Side-chain changes in a minibinder for an AMED_5909 family protein

The starting design is a 94-residue minibinder that lays its second helix across a mostly helical site on an AMED_5909 family protein from Amycolatopsis.

Target sequence: MEKLADAHDDAERRRPEQTAMPSKWIAFHRANARMYERVADIDRGHHHEALYWADRERRNVDEVEAAATLAVPGKERKEERHG

Starting binder sequence: SDDDEDKEELRRMIEATKKELKKLLKEFRRVSRRLENPGIDPEERVNLVIERITVRDKIIPAKFKLGRLEEELADGGGDDGDDRRRRRRRRRRR

The predicted pose of the binder on its target:
Amino acid sequence: MEKLADAHDDAERRRPEQTAMPSKWIAFHRANARMYERVADIDRGHHHEALYWADRERRNVDEVEAAATLAVPGKERKEERHG
Amino acid sequence: SDDDEDKEELRRMIEATKKELKKLLKEFRRVSRRLENPGIDPEERVNLVIERITVRDKIIPAKFKLGRLEEELADGGGDDGDDRRRRRRRRRRR
Repeated sequence: MEKLADAHDDAERRRPEQTAMPSKWIAFHRANARMYERVADIDRGHHHEALYWADRERRNVDEVEAAATLAVPGKERKEERHG
Repeated sequence: SDDDEDKEELRRMIEATKKELKKLLKEFRRVSRRLENPGIDPEERVNLVIERITVRDKIIPAKFKLGRLEEELADGGGDDGDDRRRRRRRRRRR
């Protein structure tokens, strides 16, 4: 994988089905982040754009993980913090 | 002329991109409104977050594409600044 455009195409080809388990979506976005980081080192003309997409994908992982955590029964509260 | 056809093609691409962006923004708002429902099932919430991510990741490049197309249309009509370098390179010989 050497070009940003090829990385975008690869990510779209590997996109999970809409009904896939959240863990599969997390793995997908995490793998994309690693891929874009490698592309940033190789495709010099698109270095900053590749890093942008790597960061975007890491944020995608964070959002799905946060939602999945709230869906687990008995997950902890945040109101225990005192001012 | 060929320049008029190029501008018309740019206008068609801009219109198509605006239509796609409008559709994506409408979908983004629809998903976001569903996520505001406090009675939503937690598993459905996860699915909607994933859908919203997918839509947002399409909106971003569409906005970039629209901006580039609009700049190209404006610059194509008034090519004065960029032509300075081209004029130096295209110095004619008889």

Binder P42, V46, V49 and I50 cover a patch formed by target P22, W25, E63, V64, A67 and A71. Midway along, binder I53 rests against target N60 and E63. Binder R56 forms a salt bridge with target E63, and binder D57 hydrogen-bonds to target N60 and touches W53, although each lies near a like charge, target R56 and E57 respectively. Farther on, binder I60 meets target Y52, and binder P61 meets target W53.

No binder here was made or assayed, so all structures and binding effects are predictions. Each variant mutates the incumbent, the best binder so far, and is compared with it.

1. I53E + R56K gives a large predicted loss. The variant cannot be placed reliably on the target, so its contacts are unknown. Glutamate would bring a negative charge beside target E63, and lysine might not reproduce arginine's salt bridge to it, but neither mutation can be singled out.

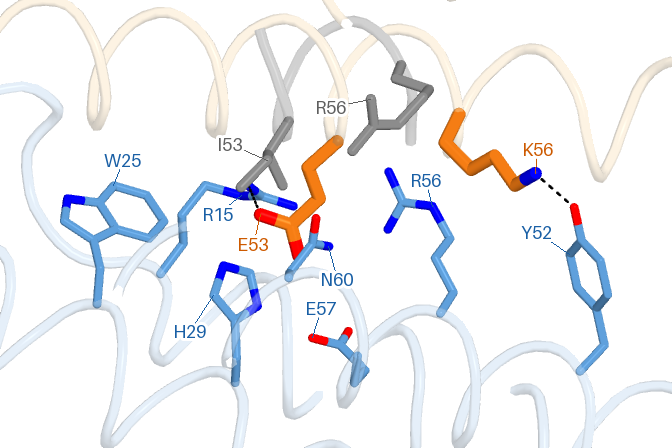
I53E + R56K near target R56, E57 and N60, with old side chains in gray, new ones in orange and target residues in blue. Each close-up shows one of several predicted models, with close polar atoms joined by dashes; the text counts only contacts that most of the models share.

2. With P42F, predicted affinity decreases. Phenylalanine touches target A71 just as proline does, while binder I50 loses contact with target V64. The larger ring finds no new partner and may disturb how this end of the helix sits.

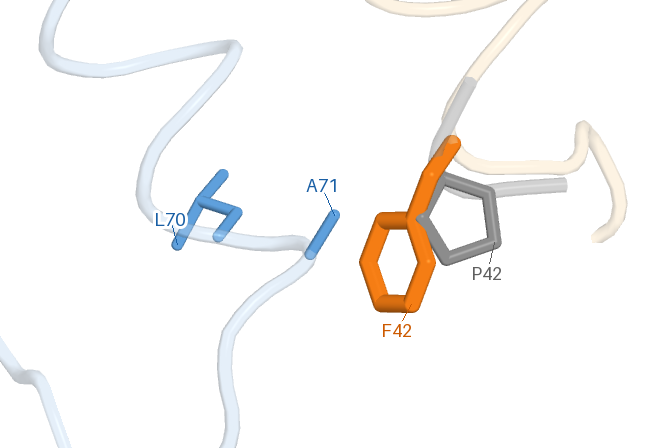
P42F beside target L70 and A71.

3. V49I + D57L is a poorer predicted binder. Isoleucine keeps valine's contacts with target E63 and A67. Leucine lies against target W53 and R56 and removes the like-charge pairing with target E57, but cannot hydrogen-bond to N60. Losing that bond may outweigh a new salt bridge between binder R52 and target E63.

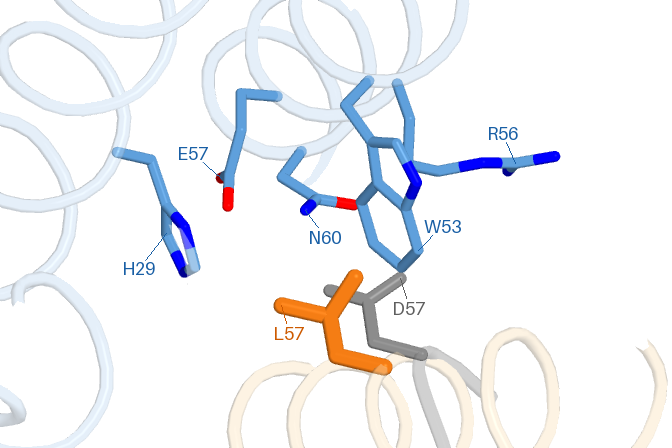
D57L among target W53, R56, E57 and N60.

4. Computed binding goes down sharply with R56Y + D57L. Tyrosine leans on target R56 but gives up the salt bridge to E63, and leucine keeps only the contact with target W53. Both like-charge pairings disappear, which suggests that relieving them is worth less than the polar bonds sacrificed.

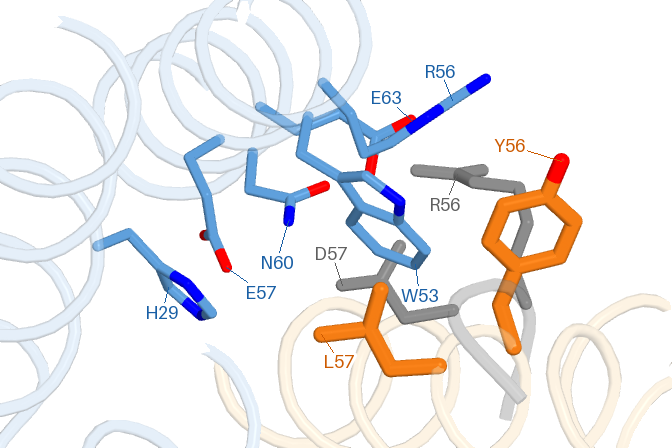
R56Y + D57L near target W53, R56, N60 and E63.

5. D57L + I60L is expected to be a much weaker binder. The hydrogen bond to target N60 is again missing, and binder residue 60 moves from target Y52 to W53 and R56. Elsewhere, binder R52 pairs with target E63, binder I53 reaches target H29, and binder K58 approaches the like-charged target R15. These shifts hint that the helix sits differently.

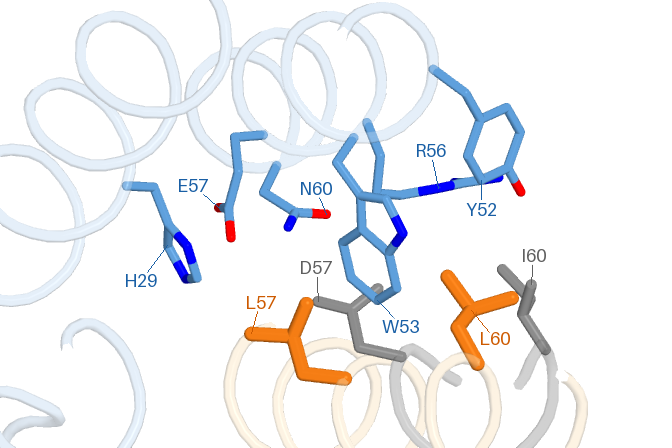
D57L + I60L near target Y52, W53, R56 and N60.

6. V46L leaves predicted affinity about the same. The longer leucine adds target A68 to valine's partners, P22 and A67, and binder T54 meets target R15. However, binder I50 loses target V64, so the changes may cancel. The starting design remains the incumbent.

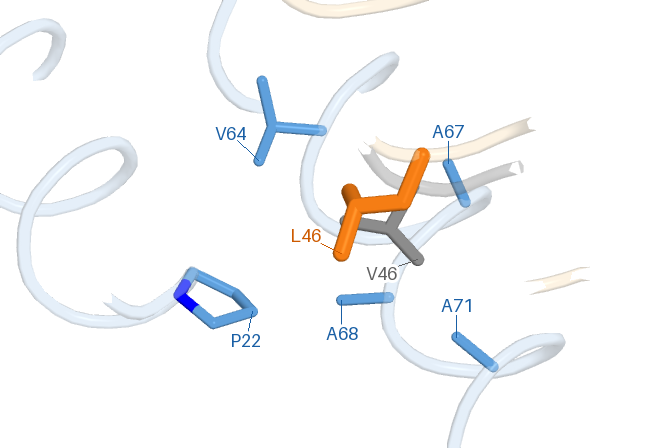
V46L among target P22, A67 and A68.

7. K58Y brings a predicted gain. Lysine has no lasting target contact, whereas tyrosine lies against target E12 and R15 and hydrogen-bonds to both. An uncharged ring with a hydroxyl plausibly suits this oppositely charged pair, offering surface and a polar group without repelling either. Binder I50 also reaches target P22. This variant becomes the incumbent, and Y58 is carried forward.

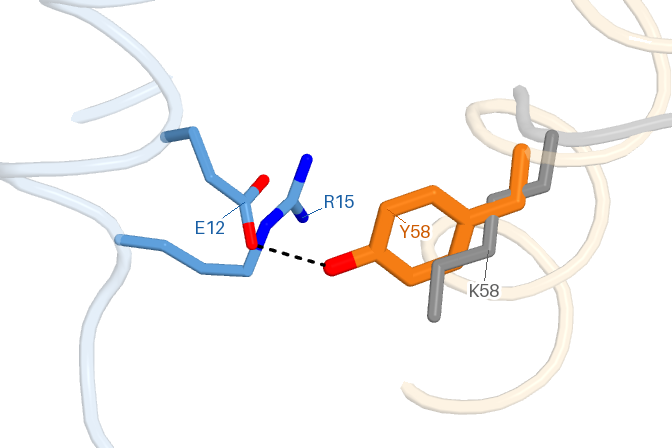
K58Y beside target E12 and R15.

8. For I60M + P61V, computed binding goes down. In the incumbent, binder I60 spans target Y52, W53 and R56, but methionine touches only W53. Valine retains proline's contact with target W53. The reduced coverage at position 60 is a possible cause, though the mutations are not separated.

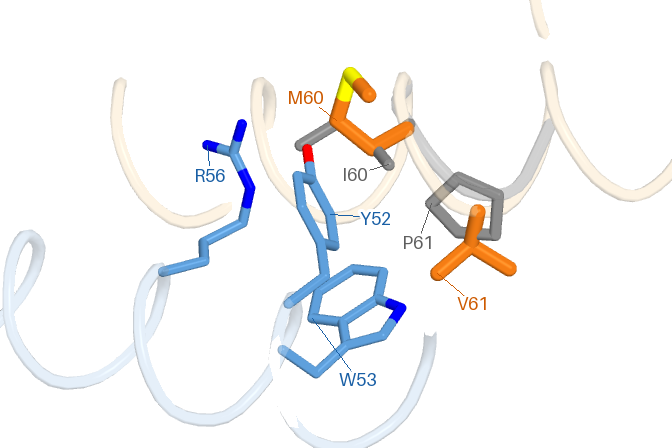
I60M + P61V near target Y52, W53 and R56.

9. E15P + Y58R yields a predicted loss. Arginine forms a salt bridge with target E12 but puts a positive charge near target R15, where tyrosine engages both. Binder position 15 has no stable target contact before or after, yet proline could disrupt the first helix, so either mutation may contribute.

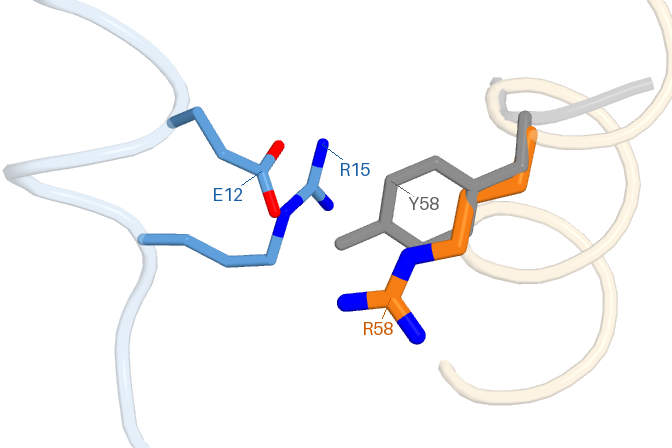
Y58R beside target E12 and R15.

10. I53M is a poorer predicted binder. Methionine keeps target N60, leaves E63 and reaches W25, H29 and V64, while binder F64 meets target Y52. The wider reach does not explain the loss. Perhaps the compact, branched isoleucine fits better than a flexible chain.

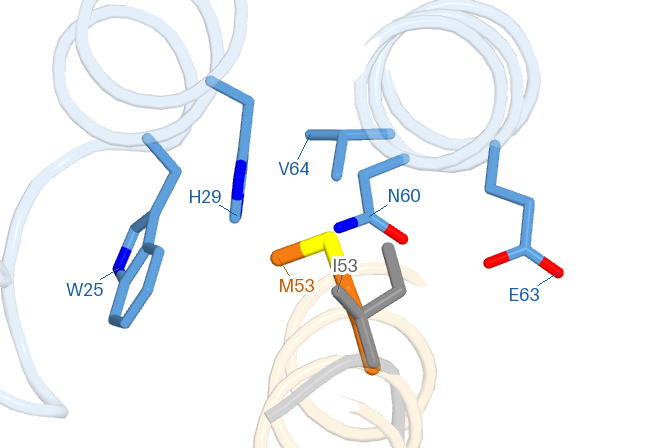
I53M among target W25, H29, N60, E63 and V64.

11. Predicted affinity decreases steeply with V49R. The incumbent's valine nestles against target E63, V64 and A67. Arginine keeps only A67 and forms no salt bridge with E63, although binder T54 now touches target R15. A long, charged side chain seems ill suited to this close, largely nonpolar fit.

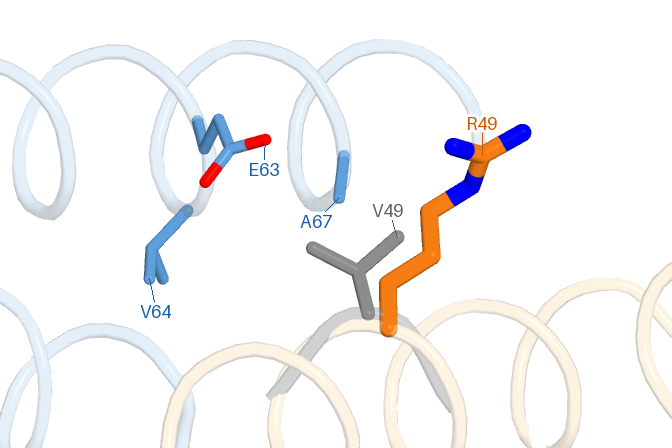
V49R near target E63, V64 and A67.

12. E51K + Y58K is expected to be a weaker binder. Binder residue 51 only grazes target Q18 with either charge. Restoring lysine at 58 removes the ring contacts and hydrogen bonds with target E12 and R15. This reverses the gain of variant 7 and is the likelier cause.

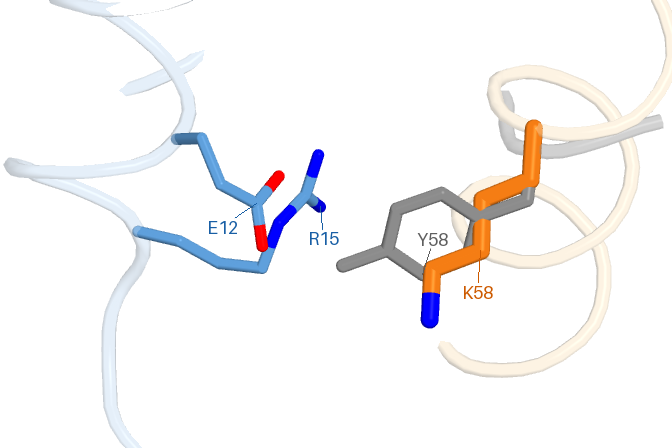
Y58K beside target E12 and R15.

13. A large predicted loss follows D57S + Y58L. Serine hydrogen-bonds to target R15 instead of N60, and leucine makes no lasting target contact. Binder I50 loses target P22, and binder I53 loses target E63. New contacts from binder R56 to target R56 and binder F64 to target E49 apparently cannot compensate.

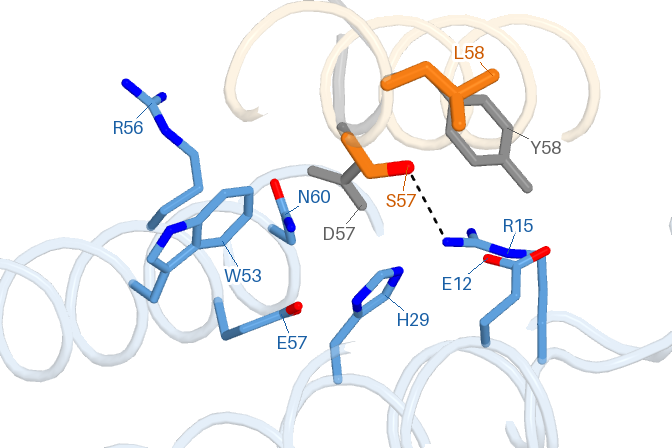
D57S + Y58L near target E12, R15 and N60.

14. With I53N, computed binding goes down. Asparagine still touches target N60 but, like methionine, loses E63, and it gains no hydrogen bond. Both results suggest that this position depends on isoleucine's particular nonpolar shape, even between polar neighbors.

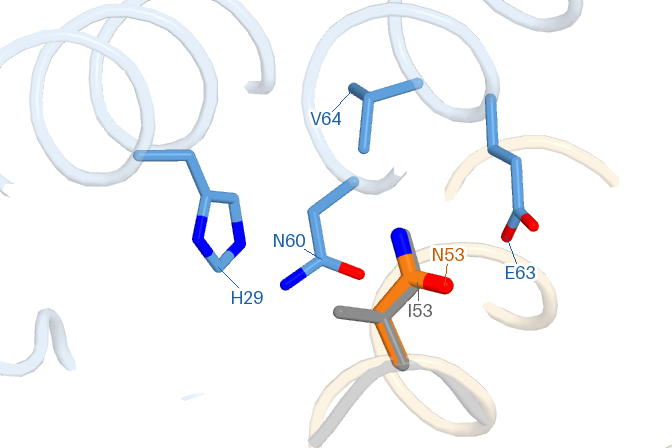
I53N near target N60 and E63.

15. D57W + I60L is a poorer predicted binder. Tryptophan covers target E12, R15 and W53 but forfeits the bond to N60, while leucine keeps target Y52 and W53 and loses R56. Binder R56 now touches target R56, but binder Y58 loses its hydrogen bond to target R15, and binder I50 and I53 lose target P22 and E63 respectively. The bulky ring may displace existing interactions.

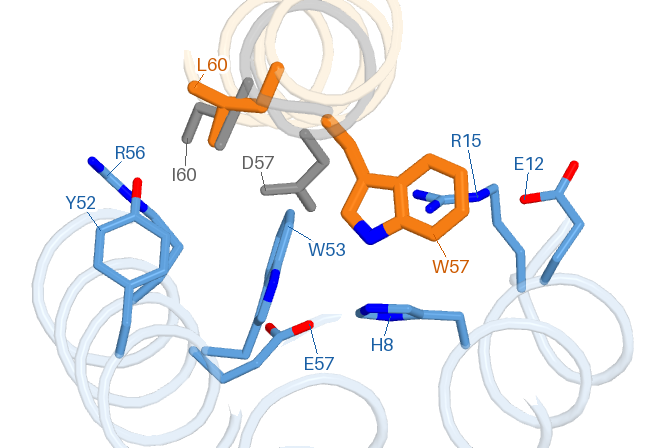
D57W + I60L near target E12, R15, Y52 and W53.

16. Predicted affinity increases with V46L + P61L. Leucine at 46 again adds target A68. Leucine at 61 keeps target W53, reaches H8 and restores a backbone NH that proline denies the helix. Binder T54 now touches and hydrogen-bonds to target R15, and binder D57 contacts target W53. The earlier neutral result for V46L points toward P61L, but that comparison lacked Y58, and P61L is never tried alone. Both mutations are kept.

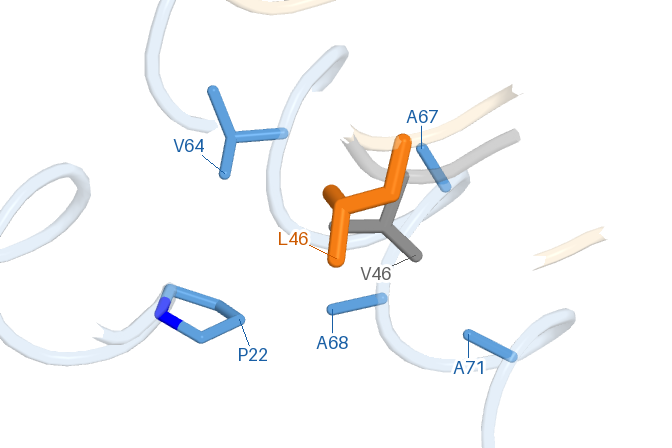
V46L among target P22, A67, A68 and A71.

The best design overall is variant 16, which carries V46L + K58Y + P61L. It is a far better predicted binder than the start, and its interface is modelled with confidence.

Final binder sequence: SDDDEDKEELRRMIEATKKELKKLLKEFRRVSRRLENPGIDPEERLNLVIERITVRDYIILAKFKLGRLEEELADGGGDDGDDRRRRRRRRRRR

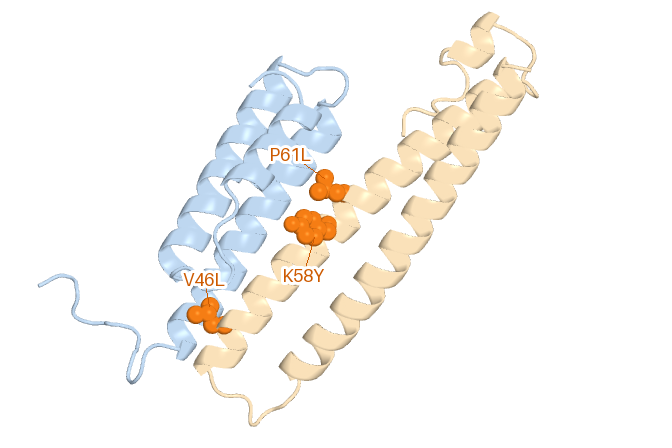
The whole final complex, with the target in pale blue, the binder in pale orange and the side chains that differ from the start as orange spheres.

For this target, the predictions favor a helix with closely fitting aliphatic side chains at one end: leucine or valine at binder 46, valine at 49 and isoleucine at 50 and 53, covering target P22, W25, N60, E63, V64 and A67. In the middle, they favor keeping binder R56 for its salt bridge to target E63 and binder D57 for its hydrogen bond to target N60. Replacing either always accompanies a predicted loss, though always alongside another mutation.

Beyond these, the predictions favor tyrosine at binder 58, which in the final model rests against and hydrogen-bonds to target E12, while binder T54 engages target R15. Nonpolar binder I60, L61 and F64 gather around target W53 and its neighbors. Binder R52 and R68 add salt bridges to target E63 and E49, and binder N47 makes a backbone hydrogen bond with target Q18, though none of these is probed by mutation.

The predictions disfavor phenylalanine at binder 42, arginine at 49, methionine or asparagine at 53 and, less certainly, positive charge at 58 or any replacement of I60. They also caution against giving up a specific polar bond merely to cover more surface or remove a nearby like charge.